# Designing a minibinder against PhnG

The target was the phosphonate C-P lyase system protein PhnG from Gammaproteobacteria.

Target sequence: MNNSCCSVPRSLWMRALKMVCVEEIKAVIDAVINEYQVAYKAVPQSGLGVLQTQDTALHEPYFLGEFPIATSWVVLTDKQGNCFEGSAQLMDDDENIASLFAVCDTVLANNLLYCRKLADLVELGEFKFSEKVKARKAMLGSTAVDFSLLGTQDEDKKETQSA

Starting binder sequence: SKTMKLNAEDLELEFEIEEDDDGRLIRRATLTDDDGETTLETYLPQGPEDSAEMFVRLMFQLFPQVADRFDDDELVDALNDFLNQ

Backbone model:
Amino acid sequence: MNNSCCSVPRSLWMRALKMVCVEEIKAVIDAVINEYQVAYKAVPQSGLGVLQTQDTALHEPYFLGEFPIATSWVVLTDKQGNCFEGSAQLMDDDENIASLFAVCDTVLANNLLYCRKLADLVELGEFKFSEKVKARKAMLGSTAVDFSLLGTQDEDKKETQSA
Amino acid sequence: SKTMKLNAEDLELEFEIEEDDDGRLIRRATLTDDDGETTLETYLPQGPEDSAEMFVRLMFQLFPQVADRFDDDELVDALNDFLNQ
Repeated sequence: MNNSCCSVPRSLWMRALKMVCVEEIKAVIDAVINEYQVAYKAVPQSGLGVLQTQDTALHEPYFLGEFPIATSWVVLTDKQGNCFEGSAQLMDDDENIASLFAVCDTVLANNLLYCRKLADLVELGEFKFSEKVKARKAMLGSTAVDFSLLGTQDEDKKETQSA
Repeated sequence: SKTMKLNAEDLELEFEIEEDDDGRLIRRATLTDDDGETTLETYLPQGPEDSAEMFVRLMFQLFPQVADRFDDDELVDALNDFLNQ
């Protein structure tokens, strides 16, 4: 049973966190790791996703793309020895980002210290995601696949650095 | 390989699991609507816990139309039953 302080359902946290500046997430997690010992439950993994589509009229597949998938599983242990588990699986090539988000998942799912700060970021991220989807639909009409998510994290990092 | 289908409004969602020749698990989701179908295949090592929640979260990242039409708890439960049969 999820008793998180976050108003966004757990199934949406990964898409929401991808809309947030990674440096803001890292700043909160820096505080988290002062209060909890973080360990990997398993070695973080890289994988592959493949997308293709088939027009109903033509019945021929179109290759849409390949993208990396990063996965991480973590355990947070408090000073009393209580353990809390979390995980992340993302459209990303950086396993360190998956590990960062897995810590976020653990804090949010278990209402650990700094949960409210992370929940604020997730709620902002989901709002940004929703606005991006609305803007894309307004420009393109109806679409079955939203490819703007491929590489989204890298584009946000470059833009927020304000070079 | 095993398959499962779910429907919500104008969207059909089909899950498949198969093993390739090397024994890796391929998870496949196919979305079908009036305009056609889109297939996601994932080639991932199994972790210490394979969970429907992780796959649902990945689909919700890629396909807002799935998130808009399917209840996440119901989808997770159905996928858990399918993956653990």

All structures and outcomes here were computed from predicted models of the interface, and none was measured.

## Glu49Ala and Phe63Tyr

With glutamate 49 to alanine and phenylalanine 63 to tyrosine in place, predicted binding fell far below that of the starting binder. Glu49 had formed a salt bridge with target Lys41, whereas Ala49 lay against target Thr71 and made a backbone hydrogen bond to Gln89. Phe63 had rested on target Leu51 and Val145, but the more polar tyrosine only grazed Leu51. Either loop change could have been responsible, and the start remained the running best.

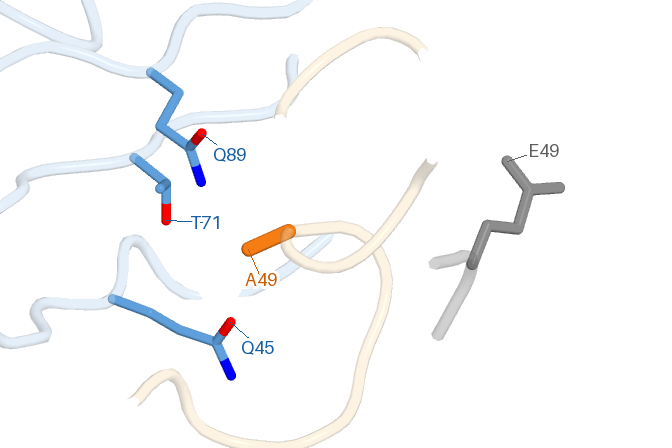
Glutamate 49 to alanine (old side chain gray, new orange), with the old binder overlaid on the new pose and target Gln45, Thr71 and Gln89 in blue. Throughout, dashed lines are the polar contacts of just the one model drawn; the text follows the consensus of the predictions, so the two can differ.

## Asp33Ile, Asp35Tyr, Tyr43Leu and Phe60Asn

For aspartate 33 to isoleucine, aspartate 35 to tyrosine, tyrosine 43 to leucine and phenylalanine 60 to asparagine, modelled binding went down sharply. This mutant could not be placed reliably, leaving its contacts unknown. Binder Asp35 had made backbone hydrogen bonds to target Thr56, Tyr43 had covered target Val50, and Phe60 had lain against target Ser11 and Leu12. Removing two aromatic rings may have cost too much packing.

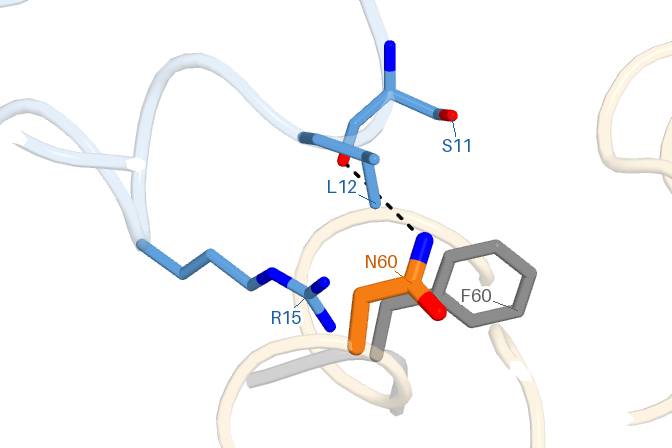
Phenylalanine 60 to asparagine, with target Ser11, Leu12 and Arg15.

## Thr42Leu, Leu58Phe, Leu62His and Gln65Leu

Given threonine 42 to leucine, leucine 58 to phenylalanine, leucine 62 to histidine and glutamine 65 to leucine, the model expected diminished binding. Binder Leu42 and Phe58 both reached target Phe67, but His62 lost that ring and sat against target Met91 and Leu149. A polar imidazole probably suited those greasy neighbours poorly. The salt bridge to target Lys41 also disappeared.

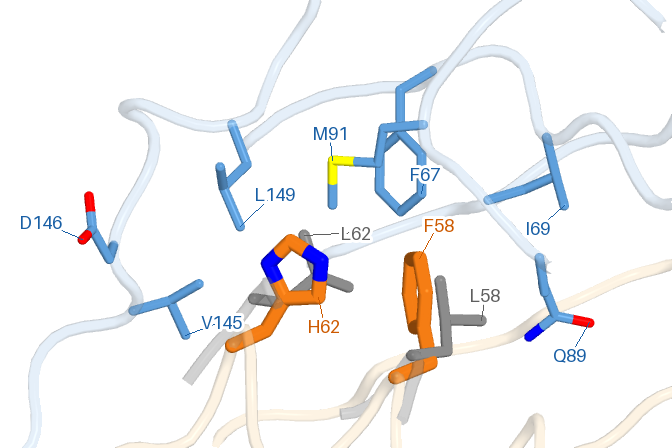
Leucine 62 to histidine and leucine 58 to phenylalanine, with target Phe67, Ile69, Met91 and Leu149.

## Glu49Leu, Phe55Leu, Val56Phe and Asp72Asn

With glutamate 49 to leucine, phenylalanine 55 to leucine, valine 56 to phenylalanine and aspartate 72 to asparagine, computed binding fell. Binder position 49 exchanged its salt bridge for packing against target Arg10, and position 72 gave up a hydrogen bond to target Ser11 for contact with Pro9. The other two new side chains found no lasting partner.

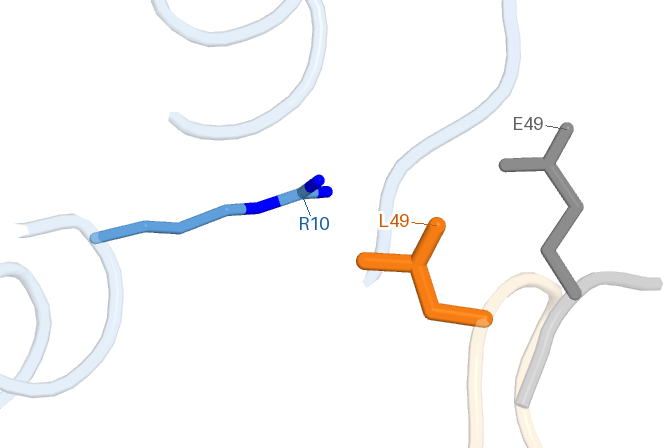
Glutamate 49 to leucine beside target Arg10, with the old binder overlaid on the new pose.

## Glu53Gln, Arg57Asn, Leu62Val and Gln65Asp

For glutamate 53 to glutamine, arginine 57 to asparagine, leucine 62 to valine and glutamine 65 to aspartate, predicted binding went up. Binder Arg57 had paired with target Asp105, but had also held its positive charge near target Arg10. Asn57 kept the packing against target Ser11 and Met14 without that repulsion, which may have helped. Gln53 lost the glutamate's salt bridge to target Arg10 but hydrogen-bonded to Ser11.

Binder Val62 settled against target Leu51 and Met91, and Asp65 paired with target Lys137. All four substitutions were carried forward as the running best, their individual contributions unresolved.

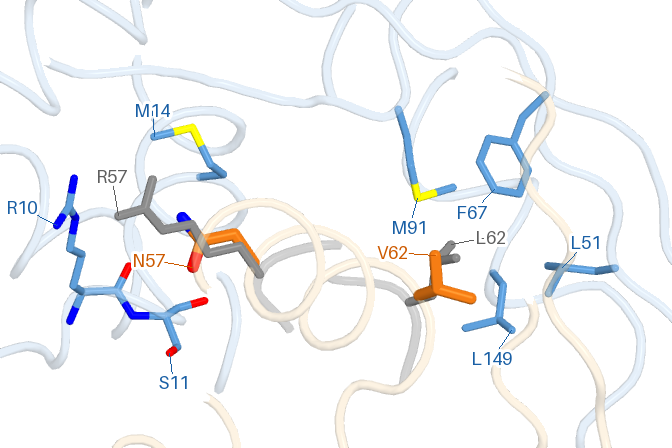
Arginine 57 to asparagine and leucine 62 to valine, with target Arg10, Ser11, Met14, Leu51 and Met91.

## Glu37Thr, Leu40Tyr and Met54His

Given glutamate 37 to threonine, leucine 40 to tyrosine and methionine 54 to histidine, expected binding was weaker. Binder Thr37 preserved the backbone hydrogen bonds, and Tyr40 added contact with target Leu51. His54 hydrogen-bonded to target Ser87 but abandoned Thr71 and Trp73, suggesting that the flexible, nonpolar methionine fitted that surface better.

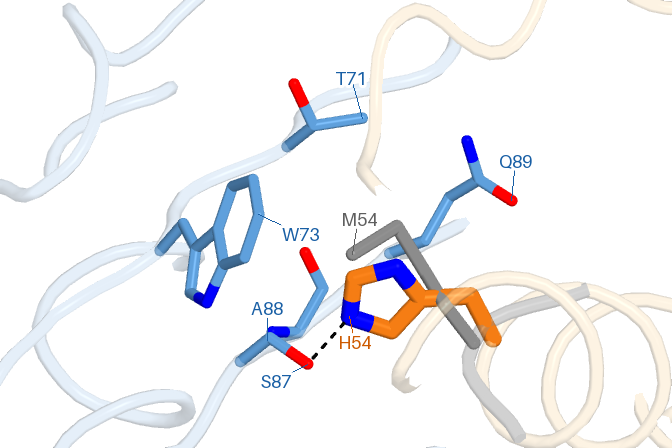
Methionine 54 to histidine, with target Thr71, Trp73, Ser87 and Gln89.

## Glu49Arg, Met54Ile and Leu58Ala

With glutamate 49 to arginine, methionine 54 to isoleucine and leucine 58 to alanine in place, modelled binding fell steeply. No trustworthy pose emerged. The mutant reversed a charge facing target Lys41, put a branched side chain by target Trp73 and shortened one that had touched target Gln89, any of which might have hurt.

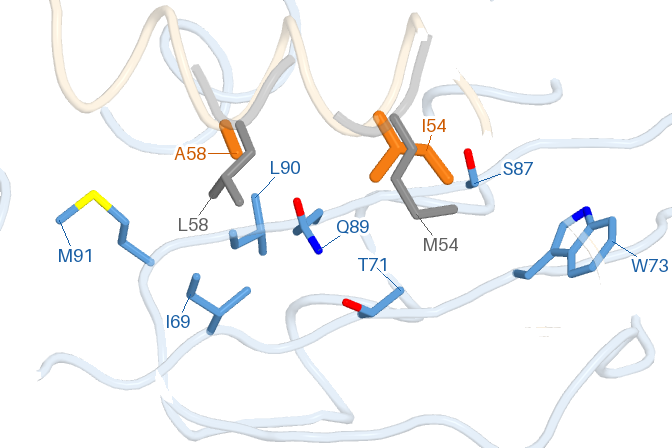
Methionine 54 to isoleucine and leucine 58 to alanine, with target Ile69, Thr71, Trp73 and Gln89.

## Glu37Gln and Asp73Glu

For glutamate 37 to glutamine and aspartate 73 to glutamate, computed binding stayed about level, and neither was kept. Binder position 37 held target Thr53 and Gln54 through its backbone, which glutamine did too. Asp73 had only brushed target Met1, so there was probably little to lose there.

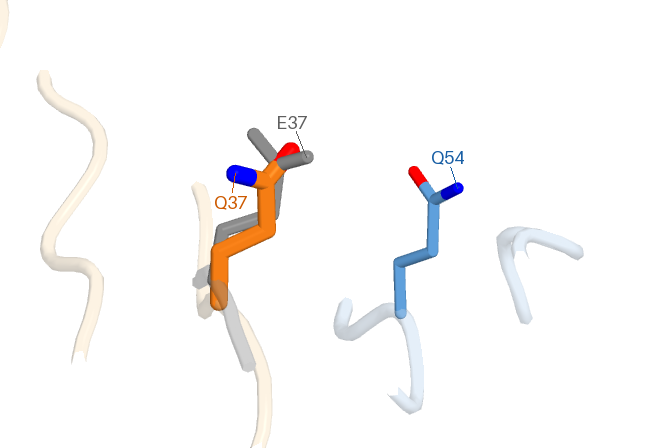
Glutamate 37 to glutamine, with target Gln54.

## Thr38Tyr and Asp72Thr

Given threonine 38 to tyrosine and aspartate 72 to threonine, the model expected essentially unaltered binding. Binder Tyr38 lost the hydrogen bond to target Thr53 but extended its packing to Ala144 and Val145, while Thr72 only skimmed target Pro9 and Ser11. Gains and losses may have cancelled, and the running best stood.

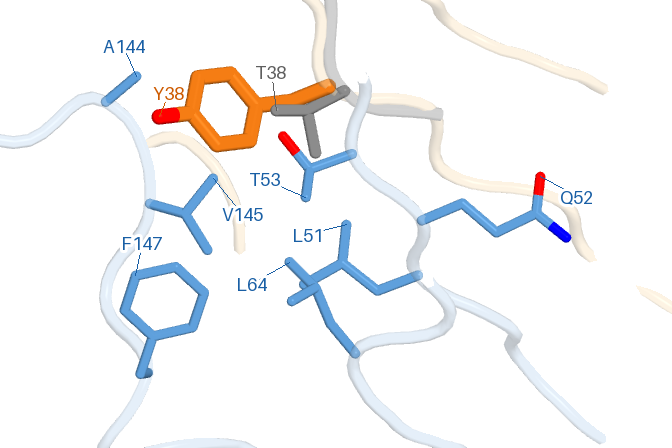
Threonine 38 to tyrosine, with target Thr53, Ala144 and Val145.

## Gln61Asp and Pro64Met

With glutamine 61 to aspartate and proline 64 to methionine, predicted binding fell a long way. Binder Gln61 had hydrogen-bonded to the backbone of target Gln89 and Met91 while leaning on Met14 and Arg15. Aspartate, shorter and lacking an amide donor, made only glancing contacts, a plausible cause of the drop. Met64 still touched target Phe129 but lost the backbone hydrogen bond to Arg15, and the binder shifted.

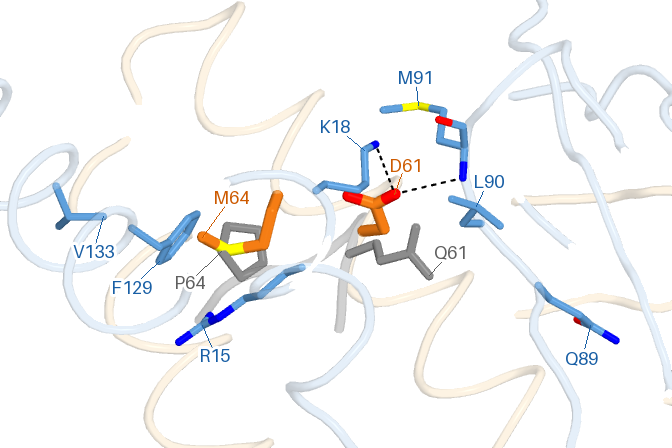
Glutamine 61 to aspartate and proline 64 to methionine, with target Arg15, Gln89, Met91 and Phe129.

## Leu40Gln and Val62Ala

For leucine 40 to glutamine and valine 62 to alanine, modelled binding went down. Binder Gln40 put a polar amide against target Leu51 and Phe67, while Ala62 scarcely reached target Leu51 and Met91. Together they probably left this hydrophobic patch less well matched.

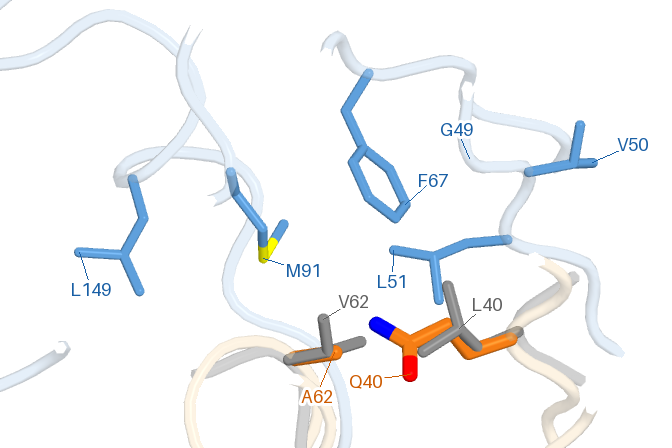
Leucine 40 to glutamine and valine 62 to alanine, with target Leu51, Phe67 and Met91.

## Thr39Gln and Val62Tyr

Given threonine 39 to glutamine and valine 62 to tyrosine, expected binding was greatly diminished. Binder Gln39 added a hydrogen bond to target Gln52, and Tyr62 exchanged target Leu51 for Phe67. Along the strand, binder Tyr43 lost its hold on target Leu48 and Val50. The new ring may have been too bulky for the binder's helix and strand to seat together.

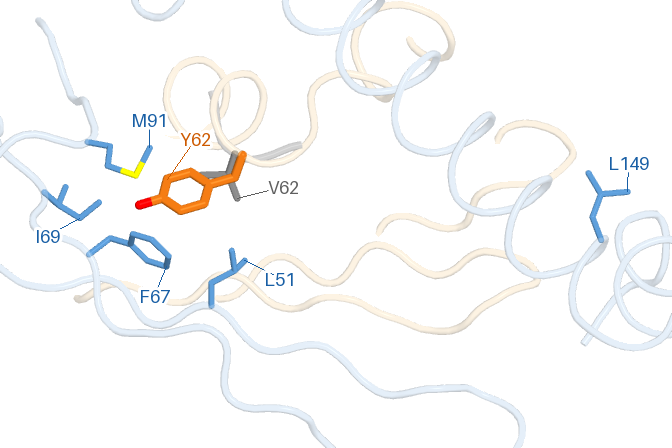
Valine 62 to tyrosine, with target Leu51, Phe67 and Met91.

## Thr39His, Pro45Ser, Phe60Asn and Gln61Gly

With threonine 39 to histidine, proline 45 to serine, phenylalanine 60 to asparagine and glutamine 61 to glycine in place, computed binding fell. The binder moved, His39 lost the backbone pairing with target Gln52, and Ser45 let go of target Gln45. Gly61 had no side chain to reach target Gln89 and Met91. A new hydrogen bond from Asn60 to the backbone of target Ser11 apparently could not compensate.

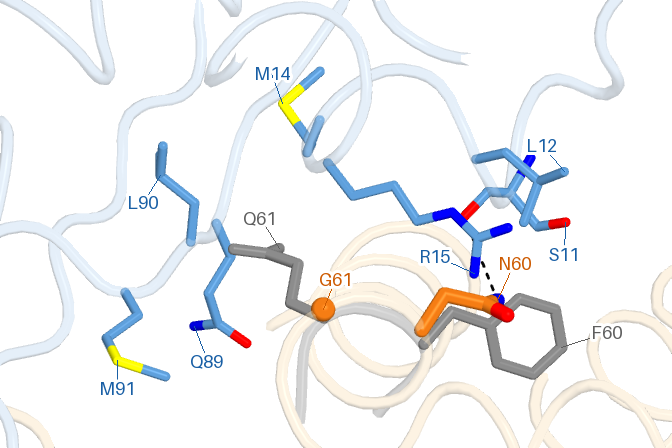
Phenylalanine 60 to asparagine and glutamine 61 to glycine, with target Ser11, Arg15, Gln89 and Met91.

## Glu37Lys and Asp65Gln

For glutamate 37 to lysine and aspartate 65 to glutamine, predicted binding roughly stayed put, and the pair was not retained. Binder Lys37 kept its backbone hydrogen bonds despite the reversed charge. Gln65 lost the salt bridge to target Lys137, suggesting that this bridge had contributed little to the earlier gain.

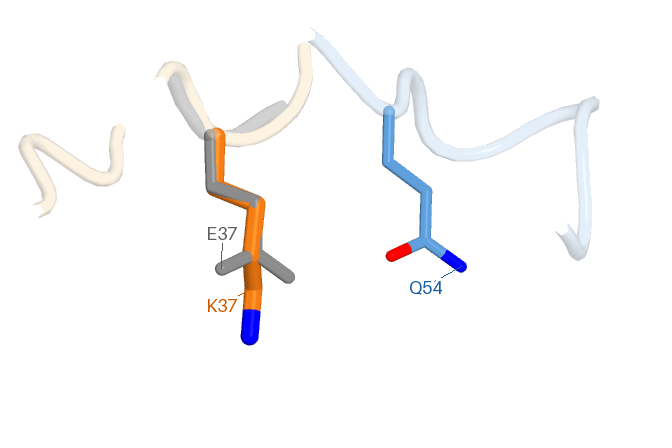
Glutamate 37 to lysine, with target Gln54.

## Leu44Ile and Asp72Leu

Given leucine 44 to isoleucine and aspartate 72 to leucine, the model expected improved binding. Binder Asp72 had touched only target Ser11, whereas leucine covered Pro9, Ser11 and Leu12, a largely nonpolar patch that probably suited it. Ile44 withdrew from target Gly47 and Ile69, and binder Thr42 replaced Tyr43 in hydrogen-bonding to the backbone of target Leu48. Neither substitution was tested alone, and both entered the running best.

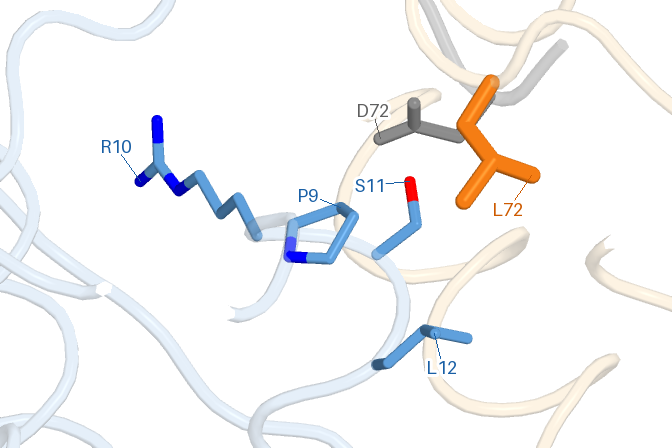
Aspartate 72 to leucine, with target Pro9, Ser11 and Leu12.

## Glu37Lys, Pro48Asp, Gln53Ala and Leu58Gln

With glutamate 37 to lysine, proline 48 to aspartate, glutamine 53 to alanine and leucine 58 to glutamine, modelled binding fell sharply. The pose was too uncertain to interpret. Binder Pro48 had nestled against target Lys41, Ala42 and Trp73, Gln53 had bonded to target Ser11, and Leu58 had touched target Gln89. Since Lys37 had been tolerated before, those three positions were the likelier culprits.

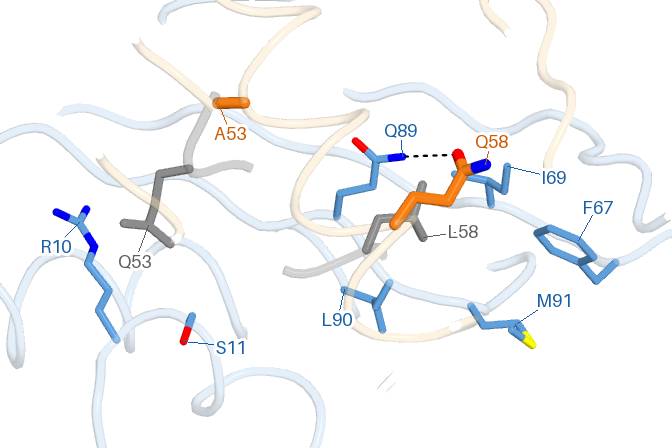
Leucine 58 to glutamine and glutamine 53 to alanine, with target Arg10, Ser11, Ile69 and Gln89.

## Asp10Gly, Arg27Ile and Phe63Leu

For aspartate 10 to glycine, arginine 27 to isoleucine and phenylalanine 63 to leucine, computed binding went up. Their own contacts did not explain it: binder Gly10 stayed off the interface, Ile27 lost a hydrogen bond to target Gln89, and position 63 still only grazed target Leu51. The benefit may have been indirect, as binder Met54 reached target Ser87, Leu58 met target Ile69, and Asp65 paired with target Arg15. This mutant became the running best.

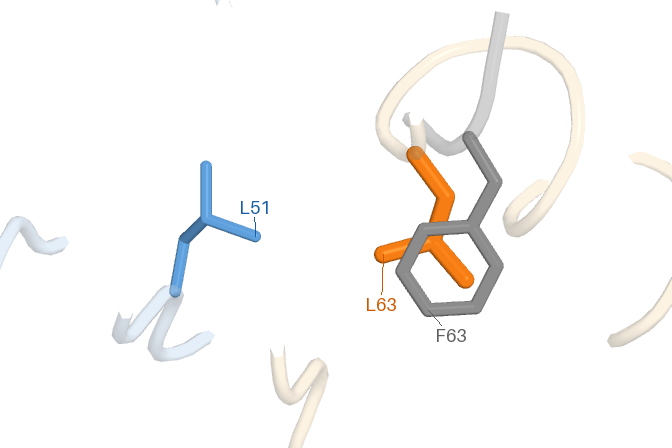
Phenylalanine 63 to leucine, with target Leu51.

## Thr38Tyr and Phe55Val

Given threonine 38 to tyrosine and phenylalanine 55 to valine, expected binding was diminished. Binder position 38 moved from target Leu51 to Thr53, and Thr42 lost its contacts with target Leu48 and Ile69. Position 55 hardly met the target in either form. Because Tyr38 had been tolerated earlier, the cause may have been the changed background or looser packing within the binder around Val55.

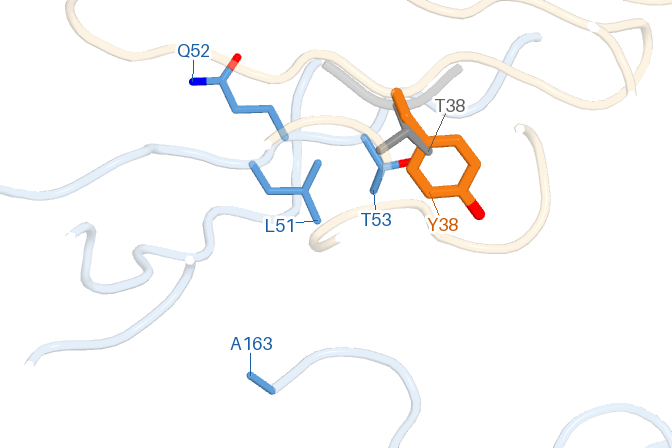
Threonine 38 to tyrosine, with target Leu51, Gln52 and Thr53.

## The final design

The overall best was the mutant that added Gly10, Ile27 and Leu63 to the previously retained Ile44, Gln53, Asn57, Val62, Asp65 and Leu72. Its predicted binding was far better than the start's, and its interface was modelled with confidence.

Final binder sequence: SKTMKLNAEGLELEFEIEEDDDGRLIIRATLTDDDGETTLETYIPQGPEDSAQMFVNLMFQVLPDVADRFDLDELVDALNDFLNQ

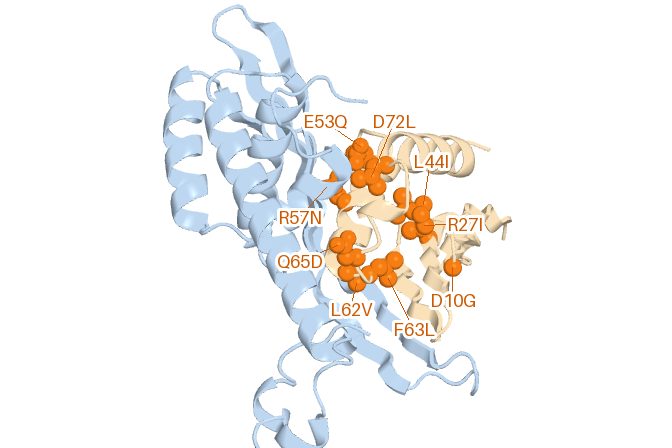
The final complex, with the target pale blue, the binder pale orange and substituted side chains as orange spheres.

## What the predictions favored

The predictions favored a binder strand pairing through the backbone of residues 37, 39 and 41 with target Gln54, Gln52 and Val50, and they accepted several side chains at 37. They also favored nonpolar packing by Leu40 on target Phe67, Pro48 and Met54 on target Trp73, Leu58 on target Ile69, and Leu72 on target Pro9 and Leu12. A medium aliphatic residue at 62 suited target Leu51, Phe67 and Met91. Neutral amides at 53 and 57 suited the target helix around Arg10, while Gln61 had the reach to bond to the backbone of target Gln89 and Met91.

The models argued against alanine, histidine or tyrosine at binder position 62, shortening Gln61, and replacing Met54, Leu58 or Phe60 with polar residues. A positive charge beside target Arg10 also seemed best avoided. Every mutant combined substitutions, so each of these preferences remained an inference.